Mutating a nanobody against a Flammeovirga DUF4177 domain-containing protein

The target is a DUF4177 domain-containing protein from Flammeovirga, or possibly one domain of it: MYKTVHLKTKKESRRTTSDRLRSVKVSGEETSASVDECIQAHAAEGFKLVSITPLVSASSSNVGTGGWGFSYTEGLVIVFEK

The starting nanobody, our first template, is numbered sequentially along its chain: QVQLQESGGGLVQPGGSLRLSCAASGRTFNSLYASWFRQAPGKEREFVAVALKYAGLTFYADSVQGRFTVSRDDAKNTVYLQMNSLKPEDTAVYYCAISNRFSRYGRADYWGQGTQVTVSA

Modelled complex:
Amino acid sequence: MYKTVHLKTKKESRRTTSDRLRSVKVSGEETSASVDECIQAHAAEGFKLVSITPLVSASSSNVGTGGWGFSYTEGLVIVFEK
Amino acid sequence: QVQLQESGGGLVQPGGSLRLSCAASGRTFNSLYASWFRQAPGKEREFVAVALKYAGLTFYADSVQGRFTVSRDDAKNTVYLQMNSLKPEDTAVYYCAISNRFSRYGRADYWGQGTQVTVSA
Repeated sequence: MYKTVHLKTKKESRRTTSDRLRSVKVSGEETSASVDECIQAHAAEGFKLVSITPLVSASSSNVGTGGWGFSYTEGLVIVFEK
Repeated sequence: QVQLQESGGGLVQPGGSLRLSCAASGRTFNSLYASWFRQAPGKEREFVAVALKYAGLTFYADSVQGRFTVSRDDAKNTVYLQMNSLKPEDTAVYYCAISNRFSRYGRADYWGQGTQVTVSA
């Protein structure tokens, strides 16, 4: 039996007053803790970890005649098998 | 050191509802697992529910799935258990527990003193 869990990463996004500069900061510490507690809780239910797959999201900004985009890890898909 | 105190227990009719609270005091309440266990007279203590800190997931014993809801408010250092559609077999002393390693078999870093829930006609 397979079970799939979607965990969102905790993000911080920044914008300047001109709305031209954007950044997204993913918390590795909180994401690590989230994955660890998720794995341990599922192990207690008899599940084994199969895979962890990062989910990449894209963002873009249109500013004047230029545009740019970036991608970031929005979350993780974790697969368990029992 | 962390001290846990449960409240909200009492006598309720079958089909009724109760909300248990568990207040943590002392140093930082920063445990990965906040859980509820219960022990009926003459029985071993059993797992009821757990709330994960970062993943935001909850797990329940089969016997309470769909009727009970566990939640946590880390800003208030409080864990809650909403118990709906109560049955006589839910009668037990309910214990709050916190830990950094989860076990359904009753291992935890800190335990509350327990609150009695009695479901009787």

Every structure here is predicted, and every verdict on binding is computed from those structures rather than measured.

Is the nanobody's R101L variant a gain, a loss or neutral for binding? A predicted loss. Arg101, in CDR3, only grazes the target's Gln40, yet with leucine there the nanobody has no reliable placement on the target. So faint a contact does not explain the result, and the template stays as it is.

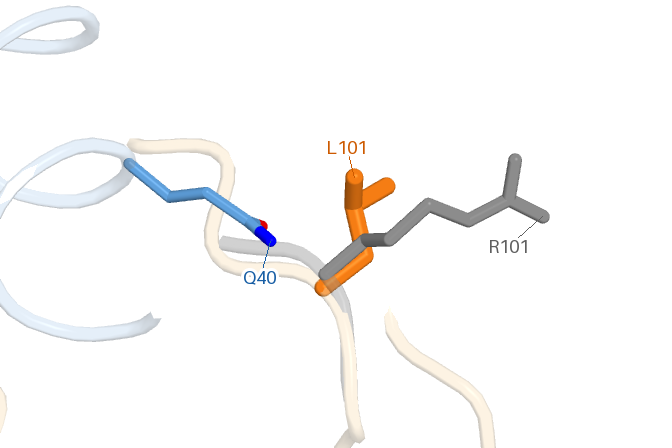
R101L near the target's Gln40, laid onto the template's pose, with the old side chain gray, the new one orange and target residues blue. Throughout, dashed lines are the polar contacts of just the one model drawn; the description keeps to bonds found in a majority of the models.

Are Y54I, R101A and R104Y together likely to strengthen binding? No, they are predicted to weaken it. In the template, Tyr54 of CDR2 lies against the target's Glu30, Ala33, Ser34 and Glu37, while Arg104 of CDR3 forms a salt bridge with the target's Glu45. The variant gives up that ring and two positive charges and has no convincing pose, though the blame cannot be divided among the mutations.

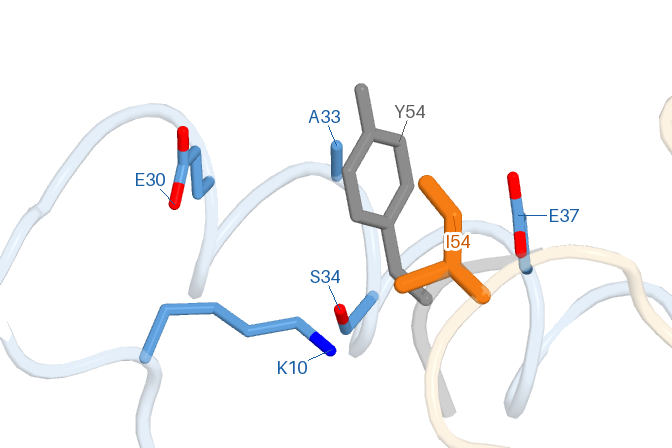
Y54I with the target's Lys10, Glu30, Ala33, Ser34 and Glu37.

How does the combination of L52I, L57F and F59L rate as a change to binding? Harmful, by the prediction. These CDR2 residues cover neighboring parts of the target: Leu52 rests on Glu37 and Ala41, Phe59 rests on Ala41, His42 and Glu45, and Leu57 brushes Val5, Leu7, Cys38 and His42. All three stay hydrophobic, yet the pose becomes uncertain, which suggests that shape matters here.

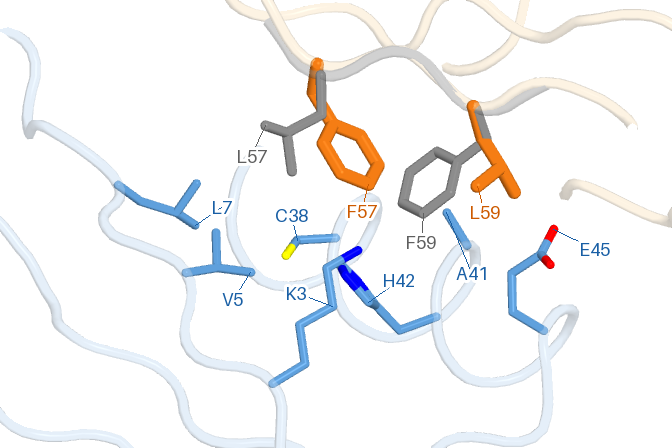
L57F and F59L on the template's pose, with target residues including Val5, Leu7, Ala41 and His42.

Relative to the template, is the L32I variant a tighter or a looser binder? Looser, as modelled. Leu32 in CDR1 leans on the target's Glu37, and its isomer yields no dependable pose. Isoleucine branches closer to the backbone, which may fit this spot less well.

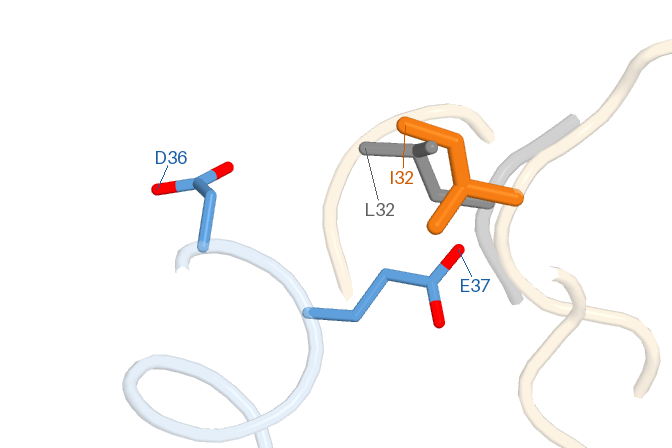
L32I beside the target's Asp36 and Glu37.

Would L57S, F59V and N100V make this nanobody worse at binding or better? Worse, the prediction says, with no settled pose. Two of the mutations shrink side chains near the target's His42, while the binder's Asn100 has no lasting contact to lose. Reduced hydrophobic cover is a plausible cause, although an effect on the shape of CDR3 is also possible.

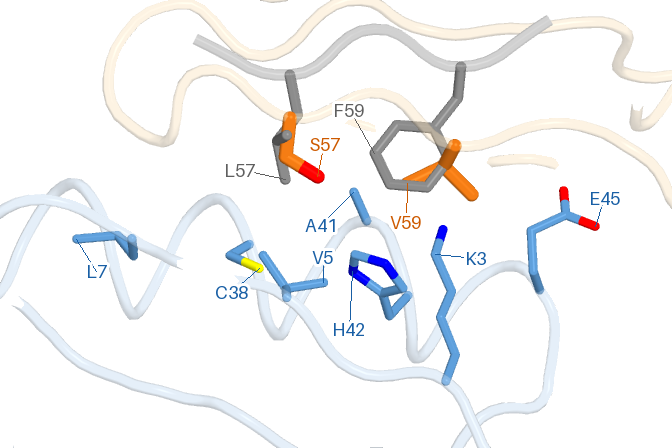
F59V and L57S with target residues including Val5, Leu7, Cys38 and His42.

If L32P, L52Y and F59V are introduced, is binding predicted to drop? Yes, it is. All three original residues touch the target helix between Glu37 and Glu45, and the variant cannot be placed with confidence. Proline restricts the backbone, tyrosine adds bulk and valine shortens the reach, so any of them might disturb the fit.

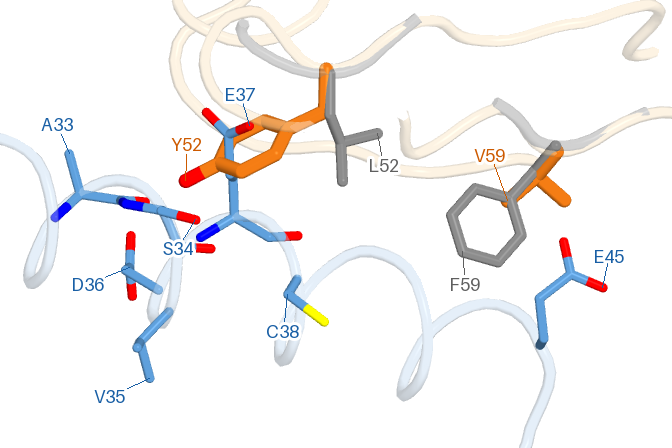
F59V and L52Y on the template's pose, with the target's Ala33 through Cys38 and Glu45.

Does A55P count as a gain, a loss or neither? It is a computed loss. The backbone of the binder's Ala55 makes a hydrogen bond to the target's Glu37. Proline has no amide hydrogen to donate, which probably explains why the variant lacks a clear binding position.

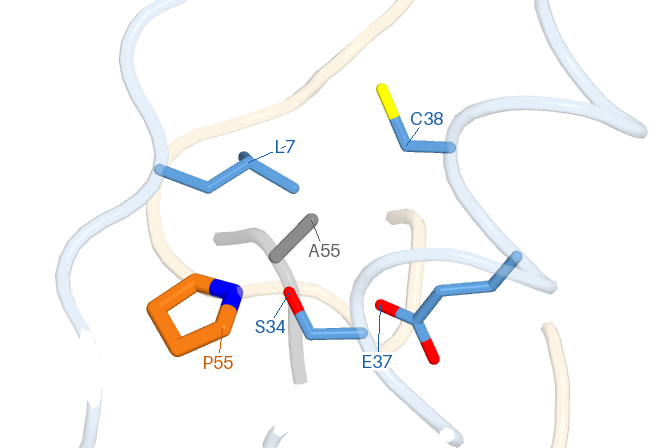
A55P on the template's pose, near the target's Leu7, Ser34, Glu37 and Cys38.

Is R104Y alone likely to strengthen binding? No, weaker binding is expected. The binder's Arg104 lies against the target's Ala44 and Glu45 and pairs with the glutamate's negative charge. Neutral tyrosine cannot make that salt bridge, and the lack of a trustworthy pose suggests that the bridge helps anchor CDR3.

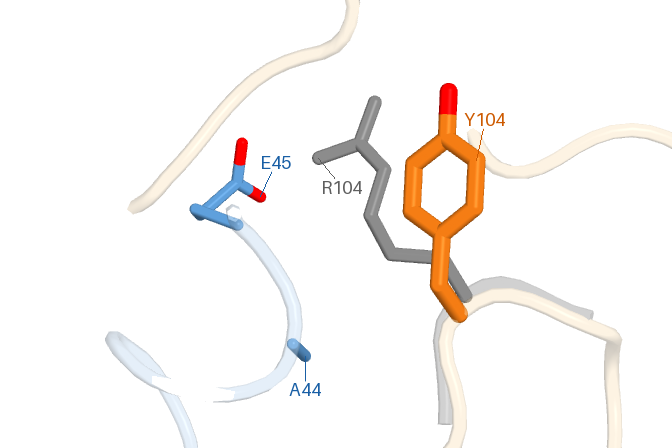
R104Y on the template's pose, beside the target's Ala44 and Glu45.

How should L52F be rated? Most likely harmful to predicted binding. The binder's Leu52 fits against the target's Glu37 and Ala41, one helical turn apart. With phenylalanine the complex is poorly defined, perhaps because a rigid ring is awkward in that space.

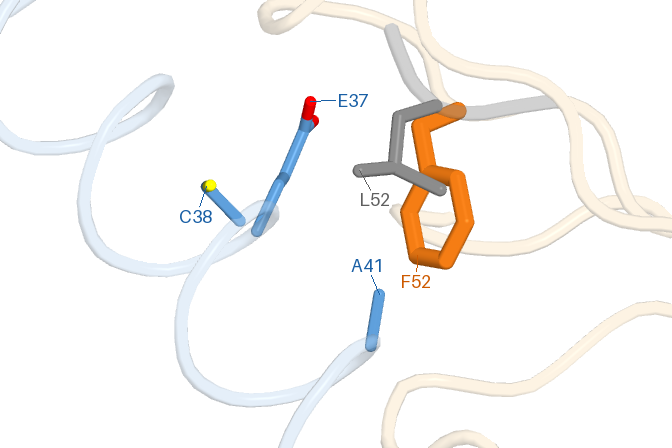
L52F with the target's Glu37, Cys38 and Ala41.

Does the L52I variant bind more tightly or more loosely than the template? More loosely, in the prediction. Isoleucine matches leucine in size, yet it too gives no reliable arrangement against the target's Glu37 and Ala41. Taken with L52F, this suggests that the position depends on leucine's particular shape.

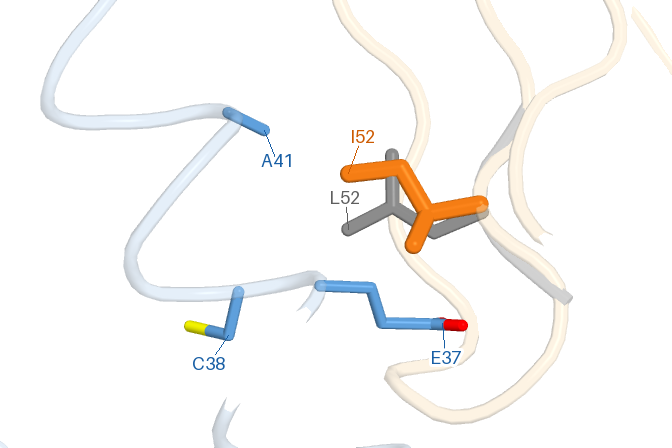
L52I on the template's pose, with the target's Glu37, Cys38 and Ala41.

Would K53T make binding worse or better? Worse, as computed, and the pose becomes doubtful. The binder's Lys53 bonds to the target's Glu37 through its backbone, which threonine could also do in principle. The side chain may instead matter indirectly, by influencing how CDR2 bends.

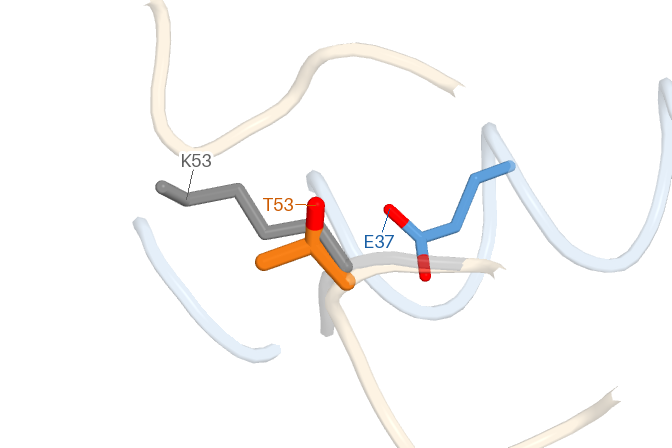
K53T next to the target's Glu37.

Suppose L57D, F102A and R104Y are made together: is binding predicted to drop? Yes, and no credible pose remains. In the template, Phe102 covers the target's Ala41 and Ala44. The variant removes that ring, puts a charge near the target's Val5 and Leu7, and includes R104Y, which is unfavorable alone, so the cost of the other two is unknown.

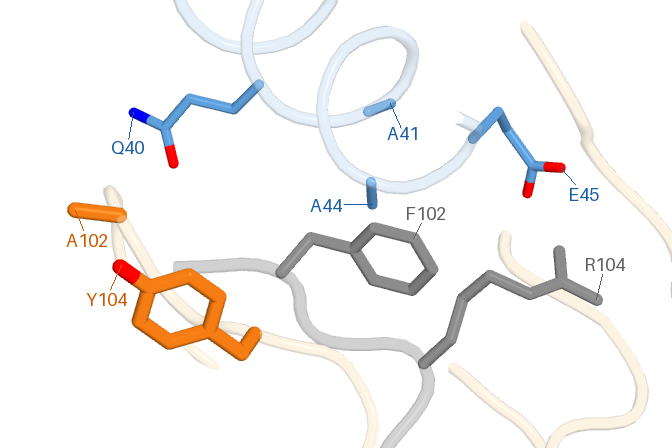
R104Y and F102A on the template's pose, with the target's Gln40, Ala41, Ala44 and Glu45.

Is L57W a gain, a loss or neutral? A loss in modelled binding. The binder's Leu57 only skims the target's Val5, Leu7, Cys38 and His42, but enlarging it leaves the nanobody without a clear placement. Light contact, it seems, need not mean there is room for tryptophan.

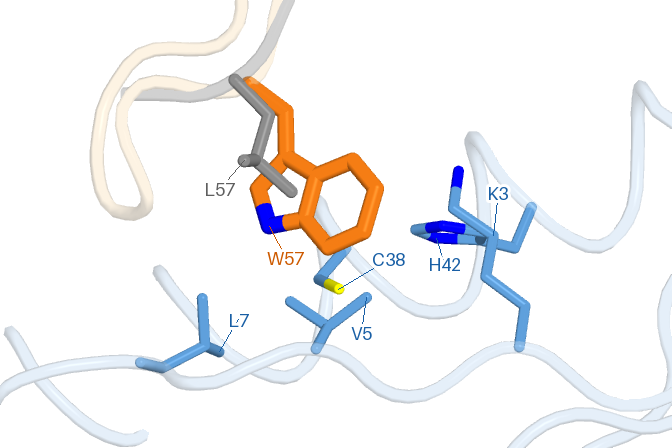
L57W on the template's pose, near the target's Lys3, Val5, Leu7, Cys38 and His42.

Is K53R likely to strengthen binding? No, it is predicted to weaken it. Arginine keeps both the positive charge and the backbone group that bonds to the target's Glu37, yet the pose is again uncertain. The contacts do not explain this, but charge alone appears insufficient at this position.

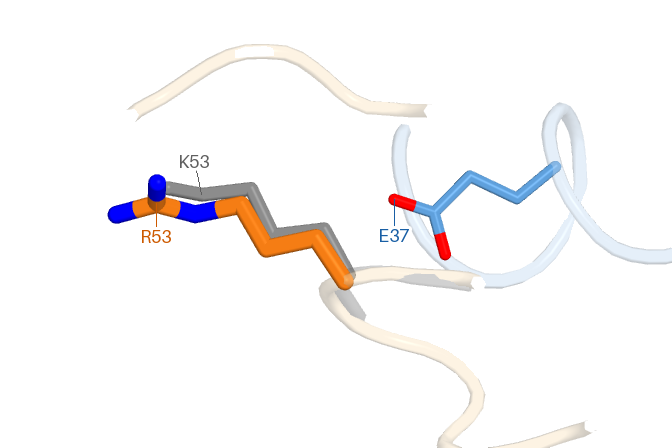
K53R next to the target's Glu37.

How does F59L rate on its own? Harmful, according to the prediction. The binder's Phe59 spans the target's Ala41, His42 and Glu45, whereas the leucine variant has no well-defined pose. A broad, flat ring probably covers this stretch of helix in a way that smaller aliphatic side chains cannot.

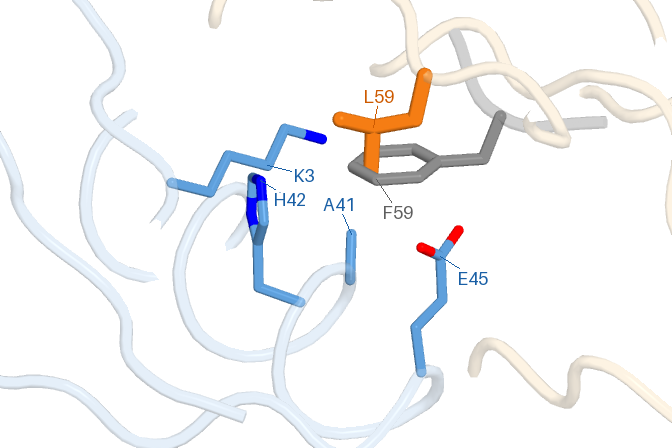
F59L with the target's Lys3, Ala41, His42 and Glu45.

Compared with the template, is the L32K variant tighter or looser? Tighter, as predicted. Lys32 still rests on the target's Glu37 and adds a salt bridge to its Asp36. Lysine probably suits this acidic patch because its carbon chain supplies packing while its tip supplies charge. Elsewhere, the backbone of the binder's Tyr54 gains a hydrogen bond to the target's Lys10, and the binder's Tyr33 loses one to the backbone of Glu37. This variant becomes the template.

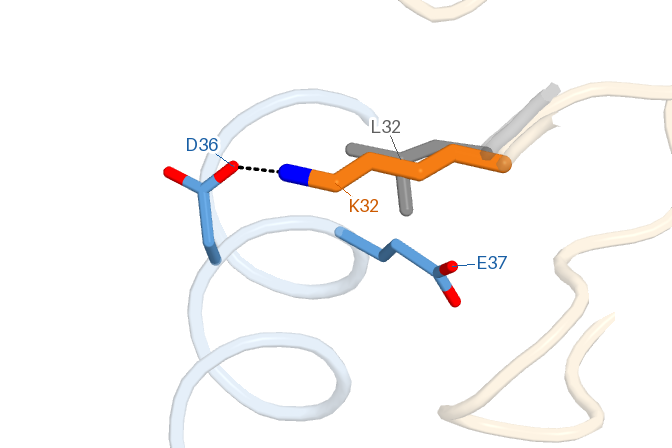
L32K beside the target's Asp36 and Glu37.

Would S31A, K32R and Y105L make the new template worse at binding or better? Better, by the computation. Arg32 keeps the salt bridge to the target's Asp36 and the contact with Glu37, and also reaches the target's Ala33, while the binder's Leu57 loses contact with the target's Leu7. Binder positions 31 and 105 make no consistent contact before or after. Arginine's wider footprint is a tempting explanation, but no variant isolates it. All three mutations are carried forward.

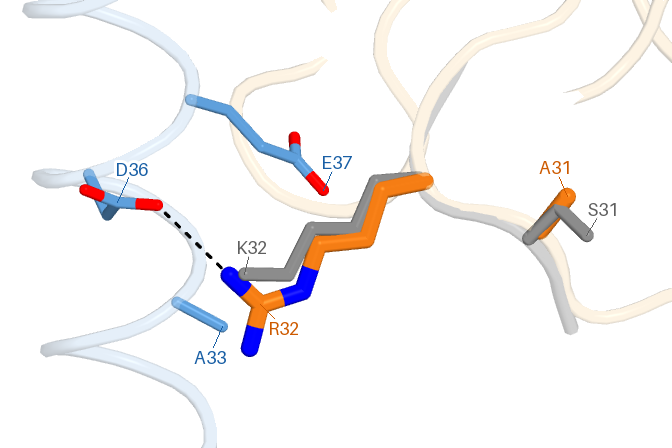
K32R and S31A with the target's Ala33, Asp36 and Glu37.

If Y33F is introduced, is binding predicted to drop? No, it is predicted to rise. In the current template, Tyr33 of CDR1 touches the target's Glu37 but no longer makes a hydrogen bond to it. Phe33 keeps that contact and adds the target's Gln40, which also gains a hydrogen bond with the backbone of the binder's Phe102. Shedding a hydroxyl with no partner on the target may let the ring settle more comfortably. The mutation is kept.

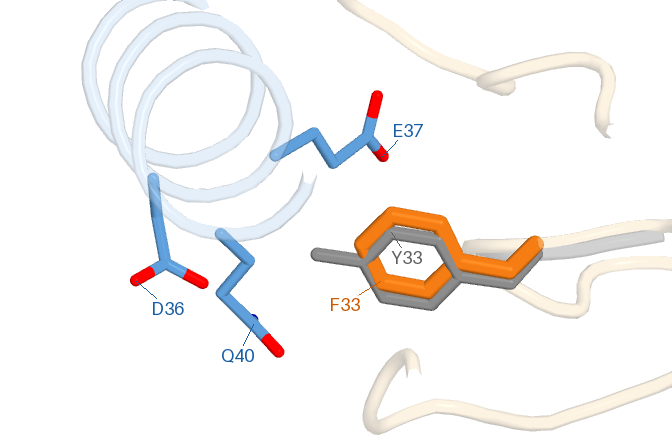
Y33F with the target's Asp36, Glu37 and Gln40.

The best design overall carries S31A, L32R, Y33F and Y105L relative to the start. Its predicted binding is far better than the starting nanobody's, although confidence in its modelled interface is moderate.

Its sequence is: QVQLQESGGGLVQPGGSLRLSCAASGRTFNARFASWFRQAPGKEREFVAVALKYAGLTFYADSVQGRFTVSRDDAKNTVYLQMNSLKPEDTAVYYCAISNRFSRLGRADYWGQGTQVTVSA

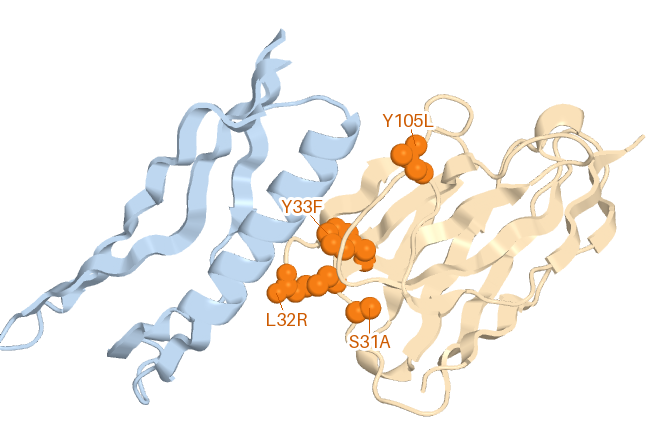
The whole final complex, with the target pale blue, the binder pale orange and the side chains that differ from the start as orange spheres.

What, then, does this target want from a binder? The predictions favor one that follows the target helix from Glu30 to Glu45, meeting acidic side chains with positive charge and covering alanines with hydrophobic groups. Long, basic side chains suit binder positions 32 and 104, where arginines pair with the target's Asp36 and Glu45 respectively. The target's Glu37 is the hub, taking hydrogen bonds from the backbone of the binder's Lys53, Tyr54 and Ala55.

Around these polar contacts, the predictions favor closely fitted packing. The binder's Tyr54 lies over the target's Glu30, Ala33, Ser34 and Glu37, and the binder's Leu52, Phe59 and Phe102 gather around the target's Ala41, though Tyr54 and Phe102 are never mutated alone. With Arg32 in place, phenylalanine is preferred to tyrosine at binder position 33, where it joins Arg101 against the target's Gln40.

The predictions disfavor proline at binder position 55, leucine for Arg101, tyrosine for Arg104 and tryptophan at position 57. They also warn against assuming that a conservative mutation is safe, since L32I, L52I, L52F, K53R and F59L each lower predicted binding. They favor leaving CDR2 as it is and fitting CDR1 to the acidic helix.